# Mutating a nanobody against uridine kinase

The target was uridine kinase from Aquificota, possibly a single domain of it.

Target sequence: MLKNILSNNLNKKILIMPVGLSGSGKTTLYKEISGDFDIEYISFDSIRIEMFEKKTGKKVKNKEDYREAFRFVSENKIKLLPVAKEKLLKTDKKIVYIDNTNLKRKSRNKFLCVADDFLKIAIFFEPDLKKCINRQFTQNRDKTVPVSVLLEQYRMIEPPELGEFDIIIRKRLKDGENCCNNWSFKRSR

Starting nanobody, numbered sequentially along the chain: EVQLVESGGGVVQPGRSLRLSCAASGFVFRYRGLHWVRQAPGKGLEWIGNIFVGGRTNYNPSLKSLVTISRDDSTNTLYLQMNSLRAEDTAIYYCARKFGPGSPPPINLDYWGKGTLVTVSS

Predicted complex (target, then binder):
């Protein structure tokens, strides 16, 4: 479904915003499509690493290096949103993927307000607290998220709507299924 | 069944050009990015480049001026144009498709053709 939508709309710029809890599969979806499509990947995590490596010359290789990068950005009061917006506006790639949690309409609008000429696609990873919590305990993960953080994200999440996006694709958190088995589709136009 | 079949190899003189083809079947070609890889005698695999859905390309910097990758989604065919061929370009040339995210090419490629031999000899 998603690959067909992308392949049919490459005459336009496309903005993809996944919306969902930490651990819902947003980065996995990017990785599934990035081998086939030329995508500008934007995330605050990747920008934080990039700015740390550029300004210090050090490489981020592990969790401890990432924590150092996080502290560096925080202590130097480096603003990530302007860098992210610059990447969005300057890219020569047709597809941009914003890999943040994108929980609130205000947060999403920081990107959407400068992307009026884009085909805007939301990927809504349907929030399922039981499944997200269980995944913290049943799988070896590089990034474990405390249950309290997941609960806060669940309270904060505002589902994407067709007034914000041109296309909304819903994905349920299901075991072992590819994305096509869990997709539903709505289009404003 | 996924199949990738290379053709167009042979013996060519240095300085000449050659176009290789890769016929694809068993998958939706227009949804997939594709790669060219070569292996010279006694050497490891060398990534040549890839082409994304929509036609954008990336090349191995050492080969960038010598090669052009293209695709024809209507005939499910991938092409490699090689110019100004040198003896060091003698190799078996493979087309390949990516398995999934992870390791860099060529390790992450899951379906390979049988290859076509190009011999550049004076």
């Amino acid at each position: 479904m998603l690959k067909n939508i992308l392949s049919n709309n490459l005459n336009k710029k496309i903005l993809i915003m996944p919306v969902g809890l930490s651990g819902s599969g947003k980065t996995t979806l990017y990785k599934e499509i990035s081998g086939d499509f030329d995508i500008e990947y934007i995330s605050f995590d990747s920008i934080r690493i990039e700015m740390f490596e550029k300004k210090t010359g050090k490489k981020v290789k592990n969790k401890e290096d990432y924590r150092e990068a996080f502290r560096f950005v925080s202590e130097n009061k480096i603003k990530l949103l302007p860098v992210a917006k610059e990447k969005l506006l300057k890219t020569d790639k047709k597809i941009v993927y914003i890999d943040n949690t994108n929980l609130k309409r205000k947060s999403r609008n920081k990107f959407l307000c400068v992307a009026d000429d884009f085909l805007k696609i939301a990927i809504f990873f349907e929030p399922d607290l039981k499944k997200c919590i269980n995944r913290q305990f049943t799988q070896n993960r590089d990034k474990t998220v405390p249950v309290s953080v997941l609960l806060e994200q669940y309270r904060m999440i505002e589902p994407p709507e067709l007034g914000e996006f041109d296309i909304i694709i819903r994905k349920r958190l299901k075991d072992g299924e590819n994305c096509c088995n869990n997709w539903s589709f709505k289009r404003s136009r | 069944e996924v199949q990738l079949v290379e053709s167009g190899g042979g013996v060519v003189q240095p300085g000449r050009s050659l176009r290789l083809s890769c016929a694809a079947s068993g998958f939706v070609f227009r949804y997939r990015g594709l790669h060219w890889v070569r292996q010279a005698p006694g050497k490891g695999l060398e990534w040549i480049g890839n082409i994304f859905v929509g036609g954008r390309t990336n090349y191995n910097p050492s080969l960038k001026s010598l090669v052009t990758i293209s695709r024809d989604d209507s005939t499910n065919t991938l092409y490699l144009q090689m110019n100004s061929l040198r003896a060091e370009d003698t190799a078996i040339y493979y087309c390949a498709r990516k398995f999934g995210p992870g390791s860099p090419p060529p390790i992450n490629l899951d379906y390979w053709g049988k290859g076509t031999l190009v011999t550049v000899s004076s």

All structures and binding outcomes here were predicted by computation, and none came from an assay.

## Candidate 1: R56S

Binder R56, in CDR2, formed salt bridges with target D38 and D92. Applied to the starting design, R56S favored predicted binding, and the candidate became the incumbent.

Serine hydrogen-bonded to target D38, while binder R30 gained a hydrogen bond to target N8 and binder Y31 reached target K3. A short polar side chain may have let the loops settle better.

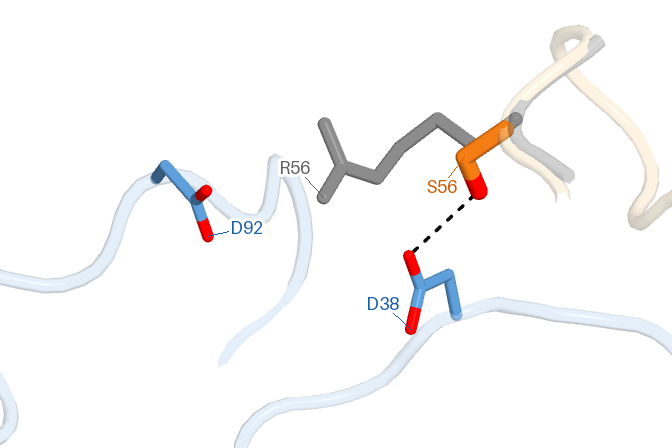
R56S near target D38 and D92, with the old side chain gray, the new one orange and target residues blue. Only one of the repeated predictions is pictured each time, with dashes for its possible hydrogen bonds; the description keeps to bonds found in a majority of the models.

## Candidate 2: R32N and S56G

Binder R32, in CDR1, formed a salt bridge with target D36 but lay near the like-charged target K3; binder S56 bonded to target D38. In this variant, the binder's modelled hold on the target was weaker.

The asparagine only grazed the target, the glycine made no lasting contact, and binder R30 lost its bonds to target N4 and S7. Loosening the grip on either aspartate could have been responsible.

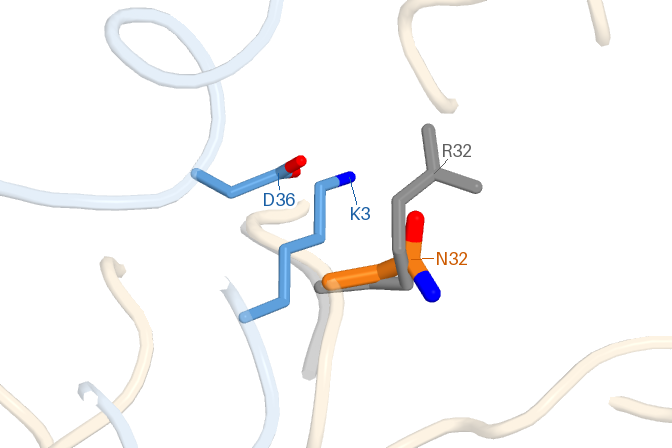
R32N beside target K3 and D36.

## Candidate 3: R32N and G33Y

Both CDR1 positions engaged target D36, R32 through its charge and G33 through its backbone. With R32N and G33Y applied, predicted binding was sharply reduced.

No reliable placement of the binder emerged. Tyrosine may have been too bulky for so close a backbone approach, though its effect was not isolated.

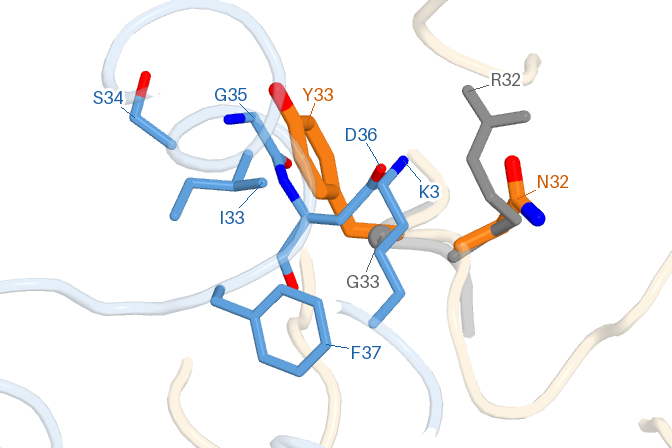
G33Y and R32N overlaid on the incumbent's pose, near target K3 and I33 through F37.

## Candidate 4: R32Y and G33A

The same two partners of target D36 became tyrosine and alanine. Applied to the incumbent, the pair was predicted to be binding-neutral and was not kept.

Both new side chains rested against target D36, and the backbone hydrogen bond survived. Either the salt bridge was dispensable or the new packing offset its loss.

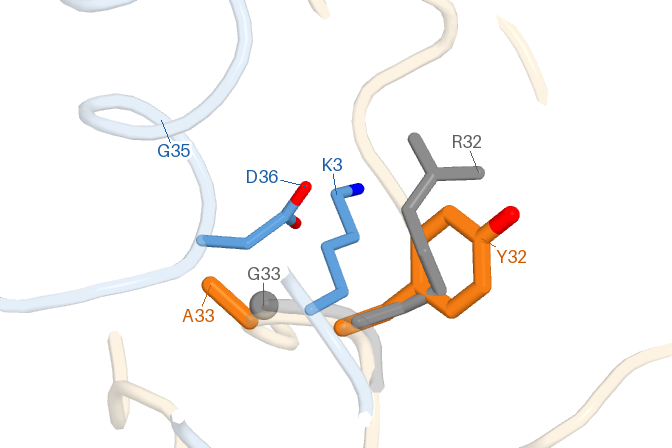
R32Y and G33A with target K3, G35 and D36.

## Candidate 5: F52E

Binder F52, in CDR2, lay across target G35 through D38. In the F52E variant, the computed hold on the target was far weaker.

The complex could not be modelled with confidence. Replacing a broad ring with a carboxylate probably removed packing and brought repulsion from target D36 and D38.

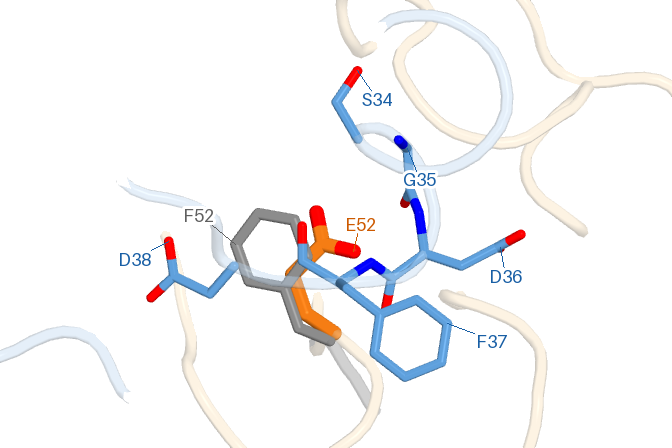
F52E overlaid on the incumbent's pose, along target S34 through D38.

## Candidate 6: Y31H, G33F and F52G

Binder Y31, in CDR1, touched target K3, N4 and S7, while binder G33 and F52 both met target D36. With all three mutated, expected binding fell steeply.

The binder's position was too uncertain to assign contacts. Losing the ring at 52 and crowding position 33 were both plausible causes.

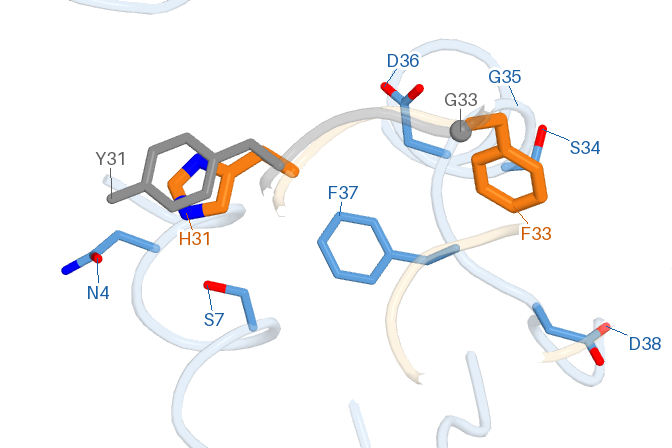
Y31H and G33F overlaid on the incumbent's pose, near target N4, S7 and S34 through D38.

## Candidate 7: R32H, G33A and K98R

Binder K98, in CDR3, only brushed target G35, while binder R32 and G33 held target D36. Applied to the incumbent, these mutations left predicted binding about level and were set aside.

The new arginine bonded to the backbone of target K31, and alanine pressed against target D36. Histidine made little contact, however, and binder R30 lost its bond to target N8. Gains and losses may have cancelled.

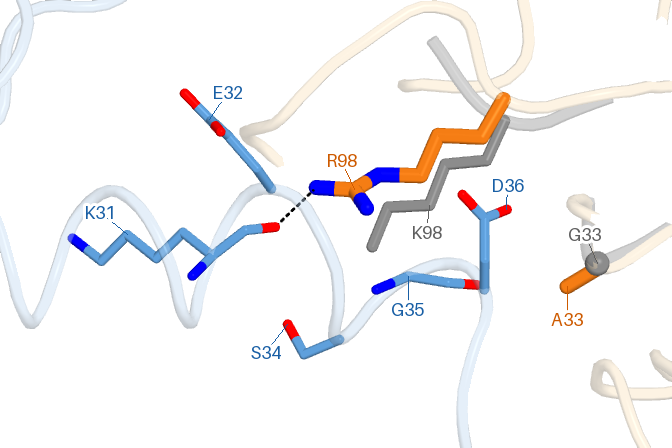
K98R and G33A near target K31, E32 and S34 through D36, with the incumbent overlaid on the new pose.

## Candidate 8: Y31L and I107E

Binder Y31 lay against helical target residues K3, N4 and S7, hydrogen-bonding to N4; binder I107, in CDR3, had no stable target contact. In this variant, the modelled hold was stronger, and both mutations joined R56S in the incumbent.

Leucine kept the packing against target K3 and N4, glutamate formed no lasting contact, and binder R30 lost its bonds to target S7 and N8. These contacts did not explain the gain, and neither mutation was tested alone.

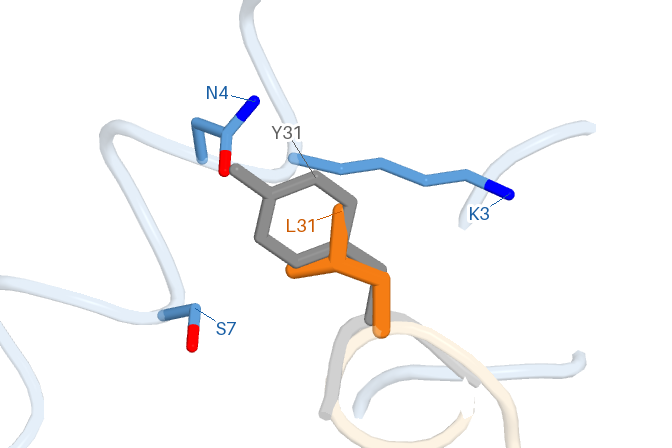
Y31L against target K3, N4 and S7.

## Candidate 9: S103P

Binder S103, in CDR3, had no persistent partner on the target. With S103P applied, predicted binding was maintained, and the incumbent stood.

Proline found no partner either, suggesting that stiffening the loop here mattered little.

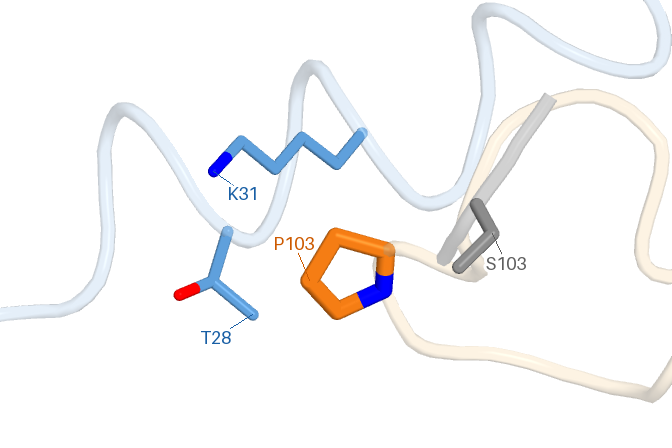
S103P near target T28 and K31, with the incumbent overlaid on the new pose.

## Candidate 10: R32N and F52H

Binder R32 paired with target D36, and binder F52 covered target G35 through D38. Applied to the incumbent, the two mutations strongly disfavored computed binding.

Histidine still touched target D36 through D38 but no longer G35, and asparagine hardly reached the target. A smaller, more polar ring probably packed less well, although the lost salt bridge could also have contributed.

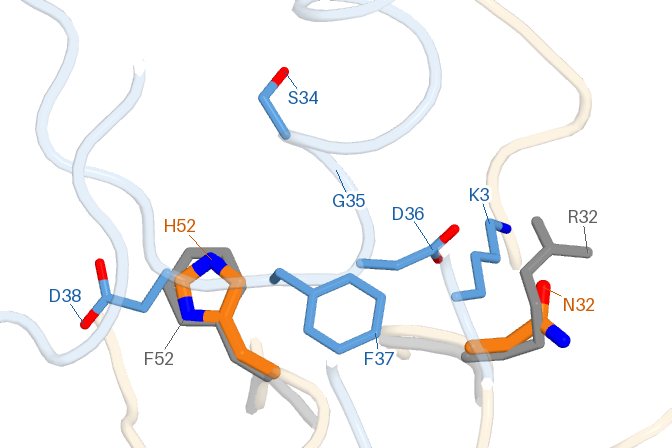
F52H and R32N with target K3 and S34 through D38.

## Candidate 11: L31F and P101I

Binder L31 touched target K3 and N4, and binder P101, in CDR3, leaned on target K31 and E32. In this variant, the predicted hold was weaker.

Phenylalanine added contact with target S7, isoleucine kept proline's partners, and binder K98 bonded to the backbone of target K31. The contacts left the decline unexplained; proline may have helped shape the loop.

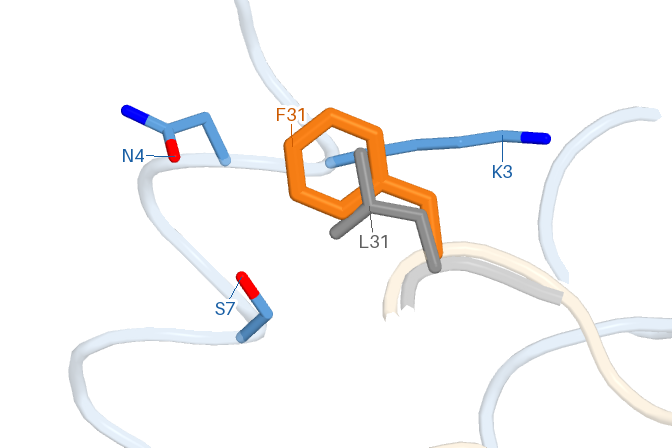
L31F beside target K3, N4 and S7.

## Candidate 12: R32V and F52K

These mutations replaced the binder's salt bridge to target D36 and its ring over target G35 through D38. With both applied, modelled binding was greatly reduced.

Lysine lay along target D36 through D38 and bonded to the backbone of target S34, while valine scarcely met D36. A complementary charge apparently could not make up for losing both ring and arginine.

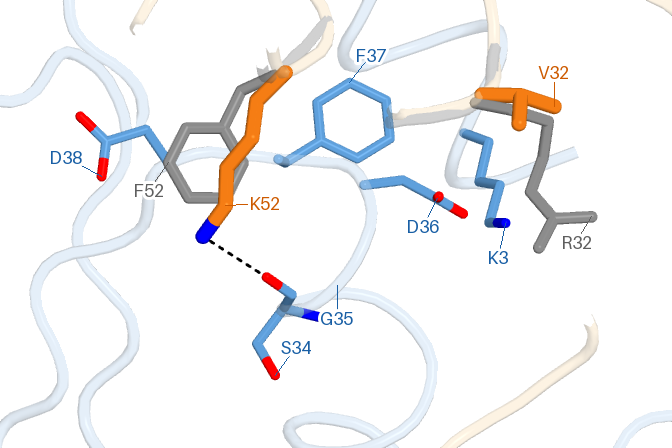
F52K and R32V with target K3 and S34 through D38.

## Candidate 13: G33A, K98R and F99G

Binder G33 bonded through its backbone to target D36, binder K98 touched target G35, and its CDR3 neighbor F99 had no steady partner. Applied to the incumbent, the trio favored predicted binding and was carried forward.

Alanine added packing against target D36, the new arginine bonded to the backbone of target E32, and binder R30 regained its bond to target S7. Candidate 7 had shared G33A and K98R without benefit, so retaining binder R32, adding F99G or the changed background may have made the difference.

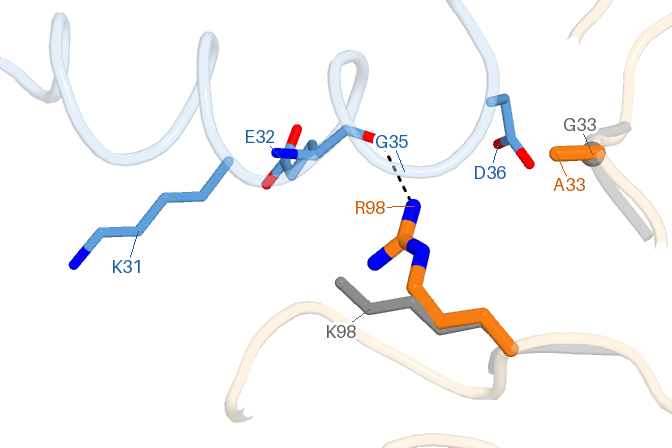
K98R and G33A with target K31, E32, G35 and D36.

## Candidate 14: R30L and P101T

Binder R30, in CDR1, hydrogen-bonded to target N4 and S7, and binder P101 rested on target K31. In this variant, the computed hold was essentially unchanged, and the incumbent stayed.

Leucine made no lasting contact, and threonine only skimmed target K31. The lost hydrogen bonds may have been worth little, as is common where water competes for them.

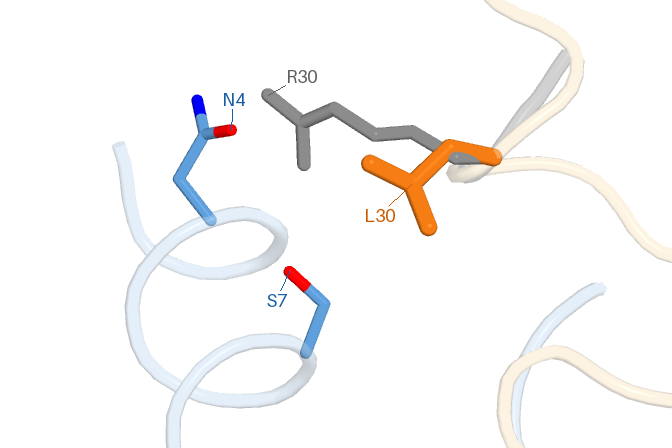
R30L near target N4 and S7.

## Candidate 15: R32Y and R98F

Binder R32 paired with target D36, while binder R98 touched target G35 and bonded to the backbone of target E32. With both made aromatic, expected binding dropped sharply.

No dependable bound arrangement was found. Because R32Y had been tolerated in candidate 4, R98F seemed the likelier cause, as phenylalanine's rigid ring cannot donate that hydrogen bond. It was not tested alone.

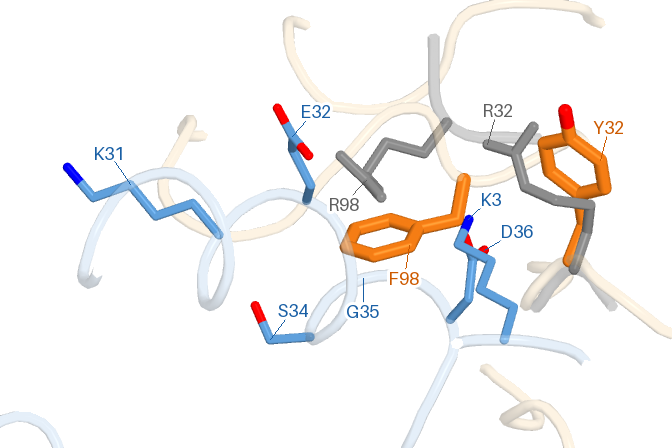
R98F and R32Y overlaid on the incumbent's pose, near target K3, K31, E32 and S34 through D36.

## The final design: Y31L, G33A, R56S, K98R, F99G and I107E

Candidate 13 was the best overall, with a confidently modelled interface and far better predicted binding than the start.

Final sequence: EVQLVESGGGVVQPGRSLRLSCAASGFVFRLRALHWVRQAPGKGLEWIGNIFVGGSTNYNPSLKSLVTISRDDSTNTLYLQMNSLRAEDTAIYYCARRGGPGSPPPENLDYWGKGTLVTVSS

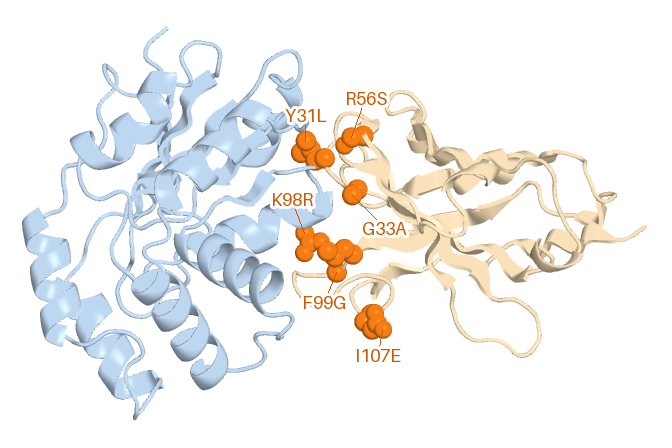
The final complex, with the target pale blue, the binder pale orange and side chains that differ from the start as orange spheres.

The predictions favored a binder centered on target G35 through D38. Binder F52 supplied a hydrophobic ring, and V53, never mutated, added packing and a backbone hydrogen bond. Around them, the preferred binder residues were small at 33, short and polar at 56, and arginine at 32, although tyrosine or histidine at 32 was tolerated in some combinations with A33. At the flanks, the best design had leucine at 31 and a long hydrogen-bond donor at 98, both introduced alongside other mutations.

The predictions disfavored every candidate that replaced F52, put an aromatic ring at 33 or 98, or shortened R32 to asparagine or valine, though only F52E was tested alone. Extra salt bridges or contacts did not by themselves mean better predicted binding.